Mutations of a minibinder against a Chlamydiia ester cyclase

The target was an ester cyclase from a Chlamydiia bacterium, possibly a single domain of it, and the binder was a 69-residue minibinder. All structures and binding effects here were computed from models of the interface, not measured.

Target sequence: MRKILSLLLLACASLCANEIEQTATSIFTPQGADVVNDNKLIVQRYYKAFQENNTSELLKTLTPKYGVVNANAIYDSSFYLHPSMSKNQKVRCEAMHKAFPDLSLQIIELIAEKNRVFAYVAYSGTQKGPFLGIEPTGKPIQIRQFAIFSIQNNRIVHITEMDNEFSVMEQLGYVLLK

Starting design: MKKLKKIIRKRFKKKIKQMMELVESMGLSEDKEKAAKKLLKKMEEGFNELVDSDDFFLGGFPLDFFFNR

A model of the two together, with the target as the first chain:
């Protein structure tokens, strides 16, 4: 009788510990389709931090050794010499806000599957600082950009981006590159 | 100047093609892939209209405006 009672008490304690652990794990573990939505939220967090010039929060969305490829750099690799085109997202964010203190960012479309997010975004602002080698014009601009994000372990590991750089230059009064 | 516009259009078309291929590699559902490609195609069409406009090349030659400032 004592041995049976001891086994029942041990079994009850073990079951309660297992249920607590499984319940806690269930509450905090993402579910299938929720992983895709979580990846959209990471990209939204990136753009929100970028718009707010919150480089501390911006860096939390990125892996320490994240990659960036910009398709516009094919035309003129000197674009990477401009801080607003830096592959370093902290440097780029700070430079964009220096050029456009009223920077506003709109996510037009997010399309996600698995670990990838396709984004279509618009940056808007008034040029109050140097941008792409152009001194402040005081002119409003809108920049349209596509980006593909790769996400691993809830952090952005790679960004491939493309924008319509000639439309931006035309809006700032600079249309022909030579 | 016609040669420069041709080079610019060809380079932008190459960038659009590269982005299309990346979109195809995402493993999107058919409707999602179609939506992403439609957005890329619309940007290419708008770019070609900009480059083909007379204001992009001739009387609206903003380099004179920019350099005269």
């Amino acid at each position: 009788m004592r041995k049976i009672l001891s086994l029942l008490l041990l079994a009850c304690a073990s079951l309660c510990a297992n249920e607590i652990e499984q319940t806690a794990t269930s509450i905090f573990t993402p579910q299938g389709a929720d992983v895709v939505n979580d990846n959209k939220l990471i990209v939204q967090r990136y753009y929100k931090a970028f718009q707010e010039n919150n480089t501390s929060e911006l860096l939390k969305t990125l892996t320490p050794k994240y990659g960036v490829v910009n398709a516009n750099a094919i035309y003129d690799s000197s674009f990477y010499l401009h801080p607003s085109m830096s592959k370093n997202q902290k440097v780029r964010c700070e430079a964009m806000h220096k050029a456009f203190p009223d920077l506003s960012l709109q996510i037009i479309e997010l399309i996600a599957e698995k670990n990838r997010v396709f984004a279509y975004v618009a940056y808007s602002g008034t040029q109050k600082g140097p941008f792409l080698g152009i001194e402040p014009t005081g002119k409003p601009i809108q920049i349209r950009q596509f980006a593909i994000f790769s996400i691993q372990n809830n952090r952005i590991v790679h960004i491939t981006e493309m924008d319509n750089e000639f439309s931006v230059m035309e809006q700032l009064g600079y249309v022909l590159l030579k | 100047m016609k040669k420069l516009k041709k080079i610019i259009r060809k380079r932008f078309k190459k960038k659009i093609k590269q982005m299309m291929e990346l979109v195809e590699s995402m493993g999107l559902s058919e409707d999602k892939e179609k939506a992403a490609k439609k957005l890329l195609k619309k940007m290419e069409e708008g770019f070609n209209e900009l480059v083909d406009s007379d204001d992009f090349f001739l009387g609206g030659f903003p380099l004179d405006f920019f350099f005269n400032r």

The starting design laid its first two helices across the target's strands. The first met target Phe118, Ile148 and Met162, while the second ran from target Ile111 over Phe146 to Phe166. Phenylalanines in the following loop and short third helix rested on target Leu176. Each mutant was compared with the parent sequence, meaning the best design up to that point. All mutations were in the binder.

1. With methionine in place of Gly60, the mutant was expected to be a weaker binder. This loop glycine had only grazed target Val175, and the mutant could not be placed reliably. The loop may need glycine's flexibility or small size.

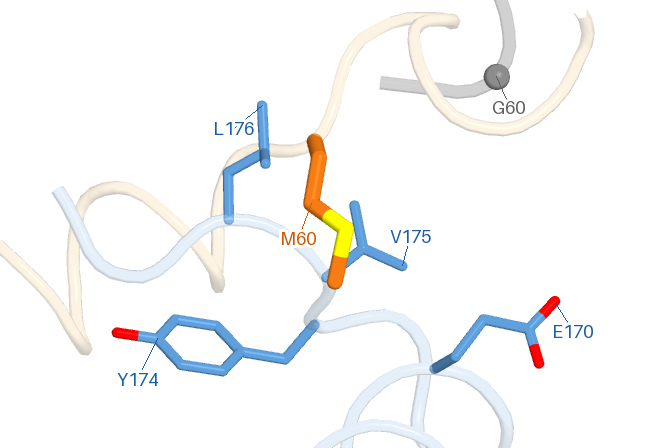
Methionine in place of Gly60, overlaid on the parent's pose near target Tyr174, Val175 and Leu176, with the old side chain gray, the new orange and target residues blue. Throughout, dashed lines are the polar contacts of just the one model drawn; the discussion ignores those that don't recur across predictions.

2. Alanine in place of Leu28, methionine in place of Phe61 and aspartate in place of Phe66 gave an expected weaker binder. The shortened loop residue 28 lost target Ile111. In the third helix, residue 61 moved from target Leu176 to Met169, and Asp66 approached target Asp76. Lost packing and repulsion between like charges could both have contributed.

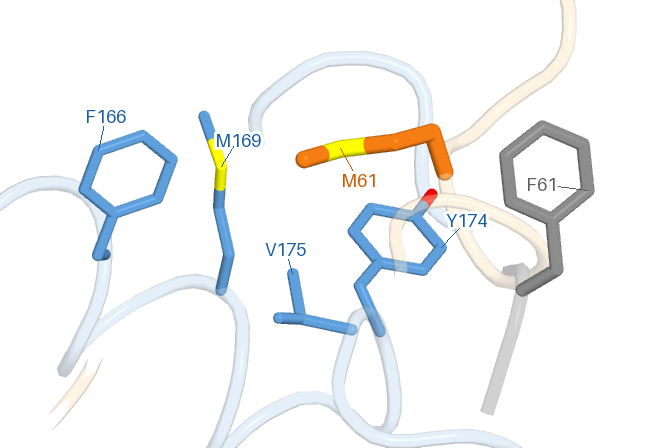
Methionine in place of Phe61 near target Phe166, Met169 and Tyr174, with the parent overlaid on the new pose.

3. A much weaker binder was expected from lysine in place of Arg11, arginine in place of Lys32 and alanine in place of Pro62. No dependable pose emerged. In the parent, Arg11 of the first helix lay against target Tyr75, and Pro62 of the third skimmed Tyr174. Lys32, in the second, touched target Ile111, hydrogen-bonded to the Ala112 backbone and paired with Glu113. Every charge was conserved, and the cause remained unclear.

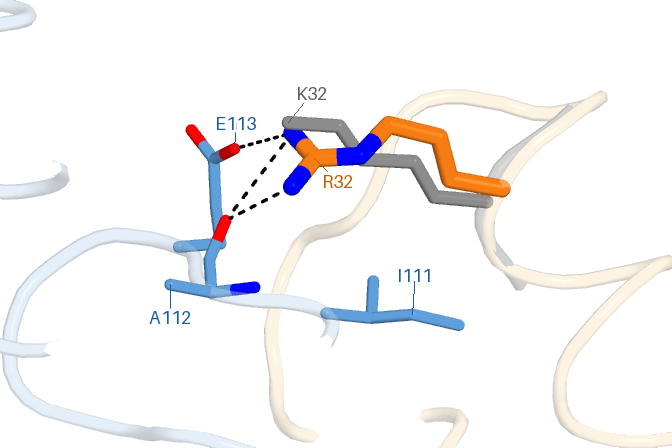
Arginine in place of Lys32, beside target Ile111, Ala112 and Glu113.

4. The next mutant had phenylalanine in place of Leu4, proline in place of Lys32 and isoleucine in place of Leu50, and was expected to be a far weaker binder. Its placement was uncertain. Leu4 of the first helix had hardly met the target, whereas Leu50 of the second lay on target Phe166, Ser167 and Glu170. Proline cannot form lysine's salt bridge and may have distorted the second helix, but it was not tested alone.

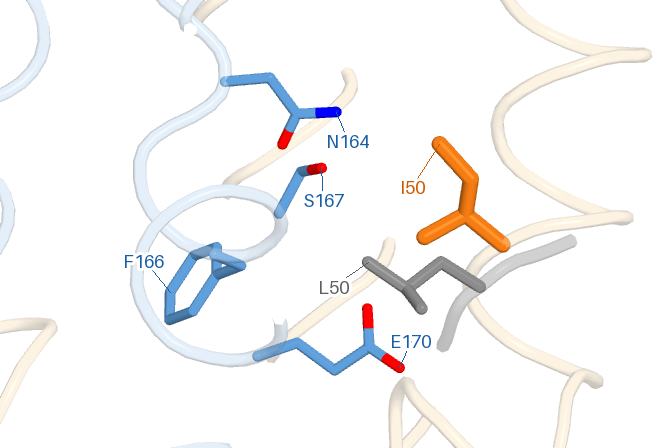
Isoleucine in place of Leu50, overlaid on the parent's pose near target Phe166, Ser167 and Glu170.

5. Leucine in place of Val23 was expected to make a much weaker binder. The valine, in the first helix, had rested on target Phe118, and the mutant found no convincing pose. Both residues are nonpolar, so the site probably lacked room for the longer one.

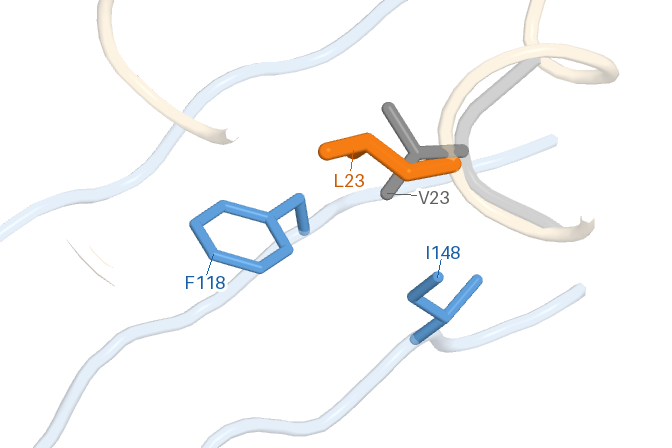
Leucine in place of Val23, beside target Phe118 and Ile148.

6. With glutamate in place of Ala36, a far weaker binder was expected. The alanine had met target Phe118 from the second helix, and the mutant's position could not be established. A large, charged side chain presumably suited this close, nonpolar contact poorly.

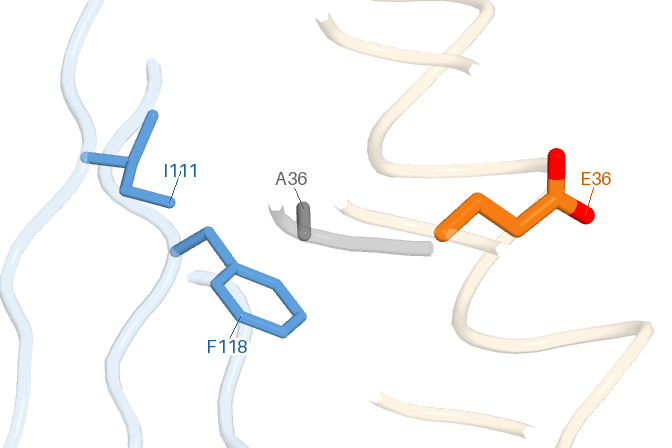
Glutamate in place of Ala36, overlaid on the parent's pose near target Ile111 and Phe118.

7. With glutamate in place of Gly46, a stronger binder was expected. The glycine, in the second helix, had made no lasting contact, while the glutamate just reached target Arg144. Opposite charges and a steadier helix may both have helped. Binder Phe65 and Phe66 also picked up target Tyr75 and Ile74, respectively. This mutant became the parent sequence.

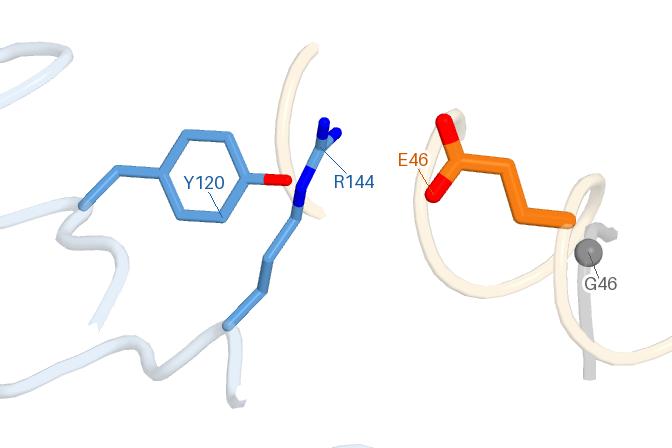
Glutamate in place of Gly46, near target Tyr120 and Arg144.

8. Alanine in place of Pro62, this time alone, was expected to give a stronger binder. The alanine only brushed target Tyr174 and Val175, but the surrounding contacts shifted. Binder Val51 and Leu58 gained target Phe166, and binder Phe61 gained Ile134, while the new contacts of Phe65 and Phe66 disappeared. Removing proline may have let the third helix settle differently, and was probably not what hurt mutant 3. Ala62 joined Glu46 in the parent sequence.

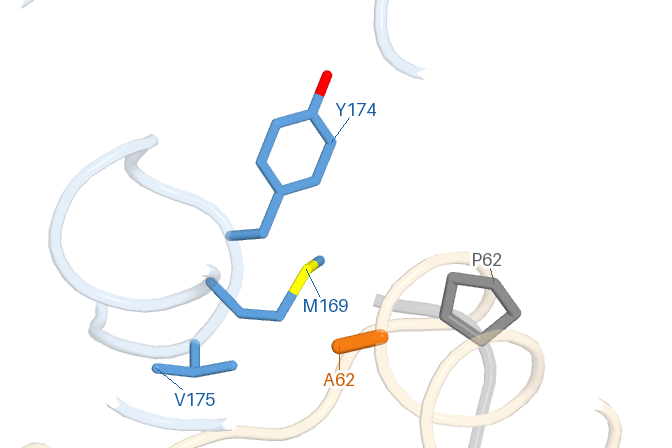
Alanine in place of Pro62, near target Met169, Tyr174 and Val175.

9. Histidine in place of Lys15, leucine in place of Glu46 and methionine in place of Ala62 produced an expected far weaker binder. No reliable pose was obtained. In the current parent, Lys15 of the first helix touched target Asn72 and Met162 and formed a salt bridge with Glu165, while Glu46 formed one with target Arg144. Losing these charge pairs may explain the result, as might added bulk at position 62.

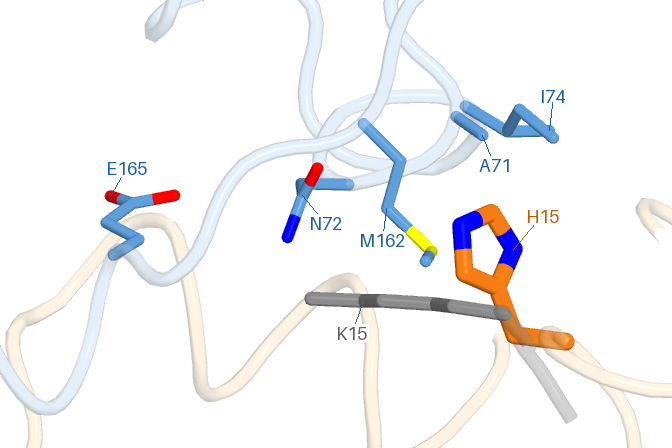
Histidine in place of Lys15, near target Asn72, Met162 and Glu165.

10. A weaker binder was expected with glutamine in place of Lys14, methionine in place of Phe66 and glutamine in place of Arg69. Lys14, in the first helix, had been marginal. Met66 kept target Phe166 but lost Glu165. The terminal arginine had hydrogen-bonded to the backbone of target Asn72, lain against Asp76 and paired with Glu165, whereas glutamine scarcely reached Asp76. This acidic patch may prefer a positive partner.

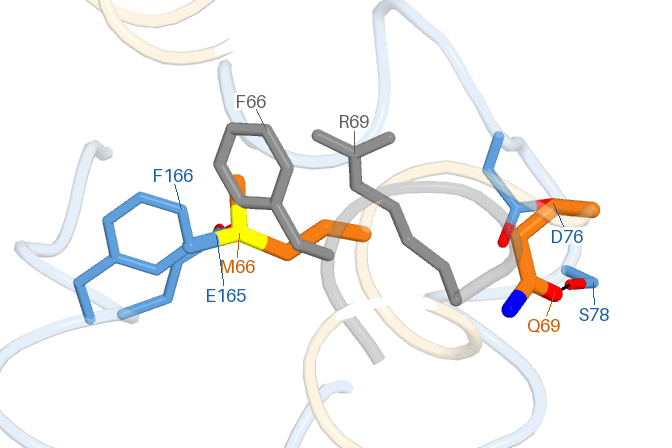
Glutamine in place of Arg69 and methionine in place of Phe66, near target Asp76, Glu165 and Phe166, with the parent overlaid on the new pose.

11. The mutant with histidine in place of Leu50 was expected to be a much weaker binder. Leucine had spanned target Phe166, Glu170 and Leu176. Histidine hydrogen-bonded to Glu170 but left both nonpolar partners, and neighboring binder Val51 also lost Phe166. The hydrogen bond apparently could not repay the lost hydrophobic packing.

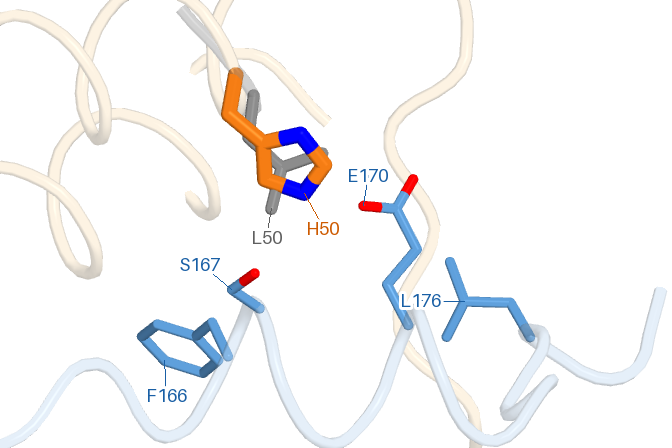
Histidine in place of Leu50, near target Phe166, Glu170 and Leu176.

12. Tyrosine in place of Arg11, valine in place of Met43 and alanine in place of Phe61 were together expected to make a weaker binder. Tyr11 kept target Tyr75 and added a hydrogen bond to Glu165. However, Val43 in the second helix held target Phe146 without reaching Arg144 or Asn164, and Ala61 lost Ile134 and Met169. The salt bridge from binder Glu46 also vanished. The shorter side chains probably left gaps, though neither was tested separately.

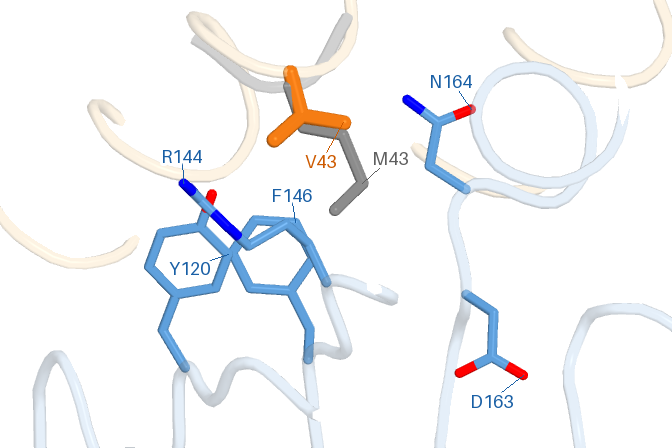
Valine in place of Met43, near target Arg144, Phe146 and Asn164.

13. With alanine in place of Ser25, isoleucine in place of Leu28 and tyrosine in place of Asp55, the expectation was a far weaker binder. Ala25, late in the first helix, gave up a hydrogen bond to target Arg116, and Ile28 lost Ile111. Loop residue 55 exchanged a backbone hydrogen bond with target Leu177 for packing against Leu177 and Lys178. Salt bridges from binder Lys32 and Arg69 also went. New hydrogen bonds to target Glu113 and Lys114 apparently did not compensate.

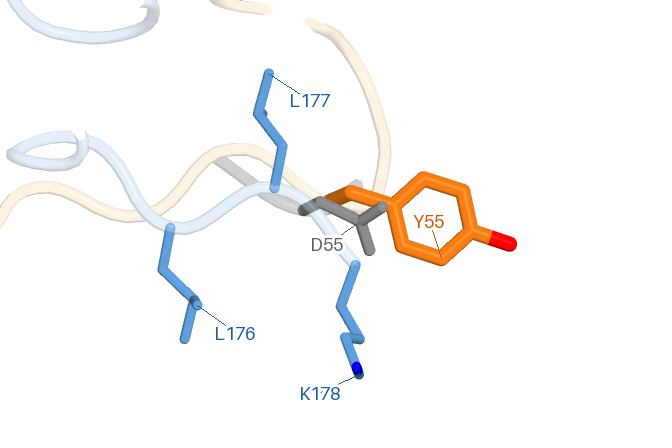
Tyrosine in place of Asp55, near target Leu176, Leu177 and Lys178.

14. With valine in place of Leu4, valine in place of Leu28 and histidine in place of Phe47, the expectation was a stronger binder. Residue 4 stayed clear of the target. Val28 retained target Ile111 and Glu113, and His47 in the second helix retained Asn164 and Phe166. Binder Lys32 actually lost its hydrogen bond and salt bridge, so the contacts did not explain the gain. All three mutations passed into the parent sequence.

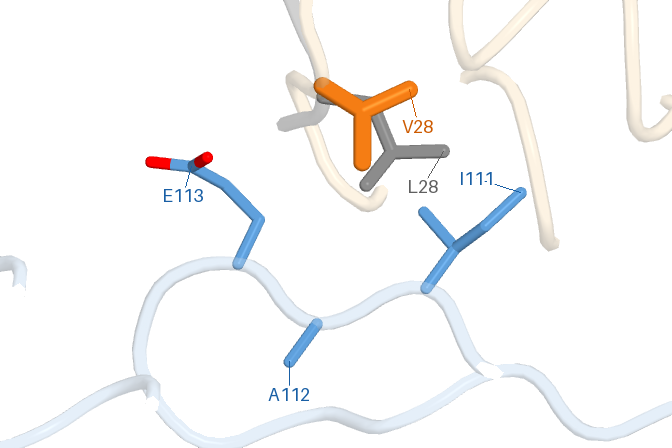
Valine in place of Leu28, beside target Ile111, Ala112 and Glu113.

15. Tyrosine in place of Leu22 gave an expected weaker binder. This residue of the first helix kept target Thr160 but lost Ile148. Binder Ser25 also lost its hydrogen bond to target Arg116, and binder Val28 left Ile111. Despite some new contacts nearby, the larger ring seems to have unsettled this end of the helix.

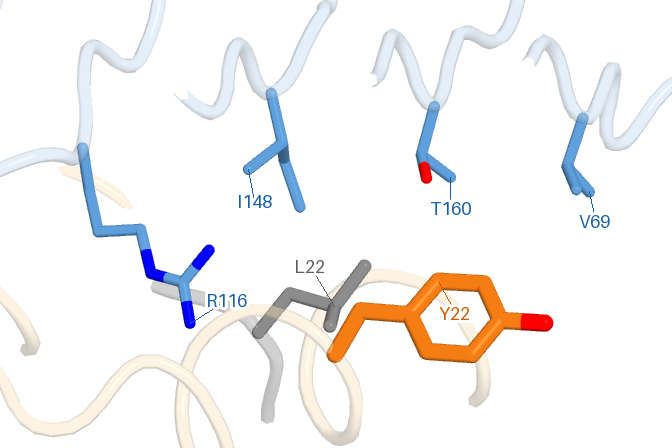
Tyrosine in place of Leu22, near target Arg116, Ile148 and Thr160.

16. With valine in place of Ile16, the mutant was expected to bind about as well as the parent sequence. Either side chain reached target Met162 from the first helix, suggesting that isoleucine's extra carbon mattered little. Ile16 was retained.

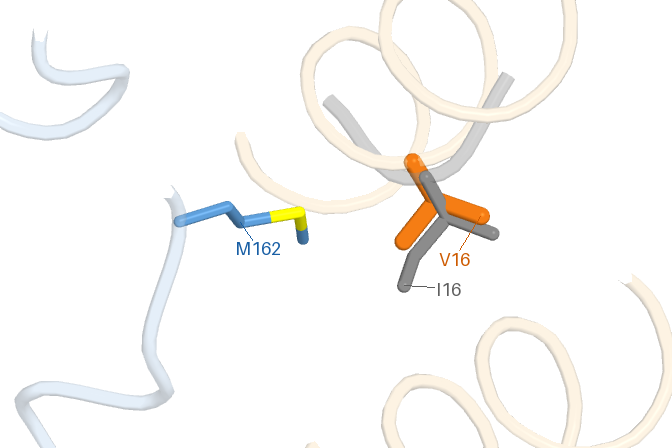
Valine in place of Ile16, beside target Met162.

17. Lysine in place of Glu49, valine in place of Phe57 and glutamate in place of Gly59 left expected binding essentially unchanged. Residue 49, in the second helix, had no persistent target contact in either form. In the loop, residue 57 lost packing on target Leu177 and shifted its backbone hydrogen bond from Val175 to Leu176, which Glu59 now touched. Gains and losses may have balanced, and the parent sequence stood.

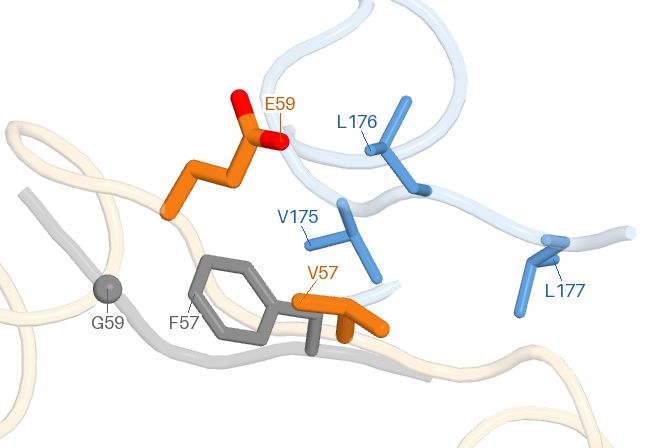
Valine in place of Phe57 and glutamate in place of Gly59, near target Val175, Leu176 and Leu177.

18. Leucine in place of Phe56 was expected to give a binder of similar strength. This loop residue stayed against target Phe166 and Val175, although binder Asp55 lost its backbone hydrogen bond to Leu177. An aliphatic side chain apparently served as well as a ring. The mutation was not carried forward.

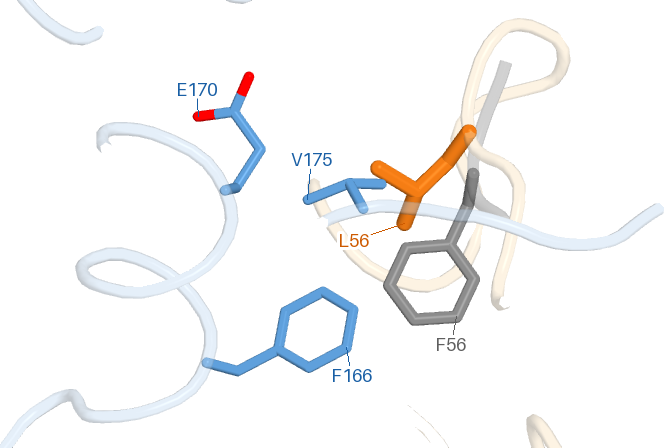
Leucine in place of Phe56, near target Phe166 and Val175, with the parent overlaid on the new pose.

The best design overall was mutant 14, which carried Val4, Val28, Glu46, His47 and Ala62. It was expected to be a much stronger binder than the starting design, and its interface was predicted with confidence.

Final design: MKKVKKIIRKRFKKKIKQMMELVESMGVSEDKEKAAKKLLKKMEEEHNELVDSDDFFLGGFALDFFFNR

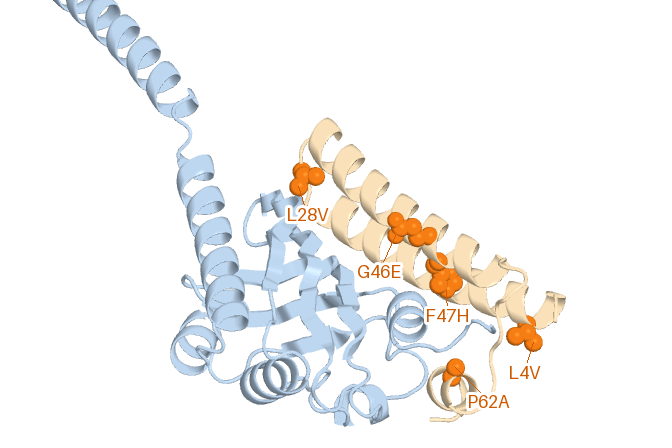
The final complex, with the target pale blue, the binder pale orange and side chains that differ from the start as orange spheres.

Against this target, the predictions favored closely fitted nonpolar side chains over the strands. Binder Val23 and Ala36 met target Phe118, and binder Leu22 met Ile148. Binder Met19, Leu39, Leu40 and Met43 covered target Phe146, while target Met162 accepted either isoleucine or valine at binder position 16. A second hydrophobic cluster surrounded target Phe166 and Met169, with binder Leu50, a sizable nonpolar residue at 56, and phenylalanines at 61, 65 and 66.

Polar contacts lined the edges, where binder Ser25 bonded to target Arg116, binder Arg69 paired with Asp76, and the binder's loop formed backbone hydrogen bonds with Val175 and Leu177. The predictions also favored glutamate over glycine at binder position 46 and alanine over proline at 62, perhaps partly through helix structure. They argued against added bulk at binder positions 22, 23 and 60, a large charged residue at 36, and trading the hydrophobic packing of Leu50 for a hydrogen bond.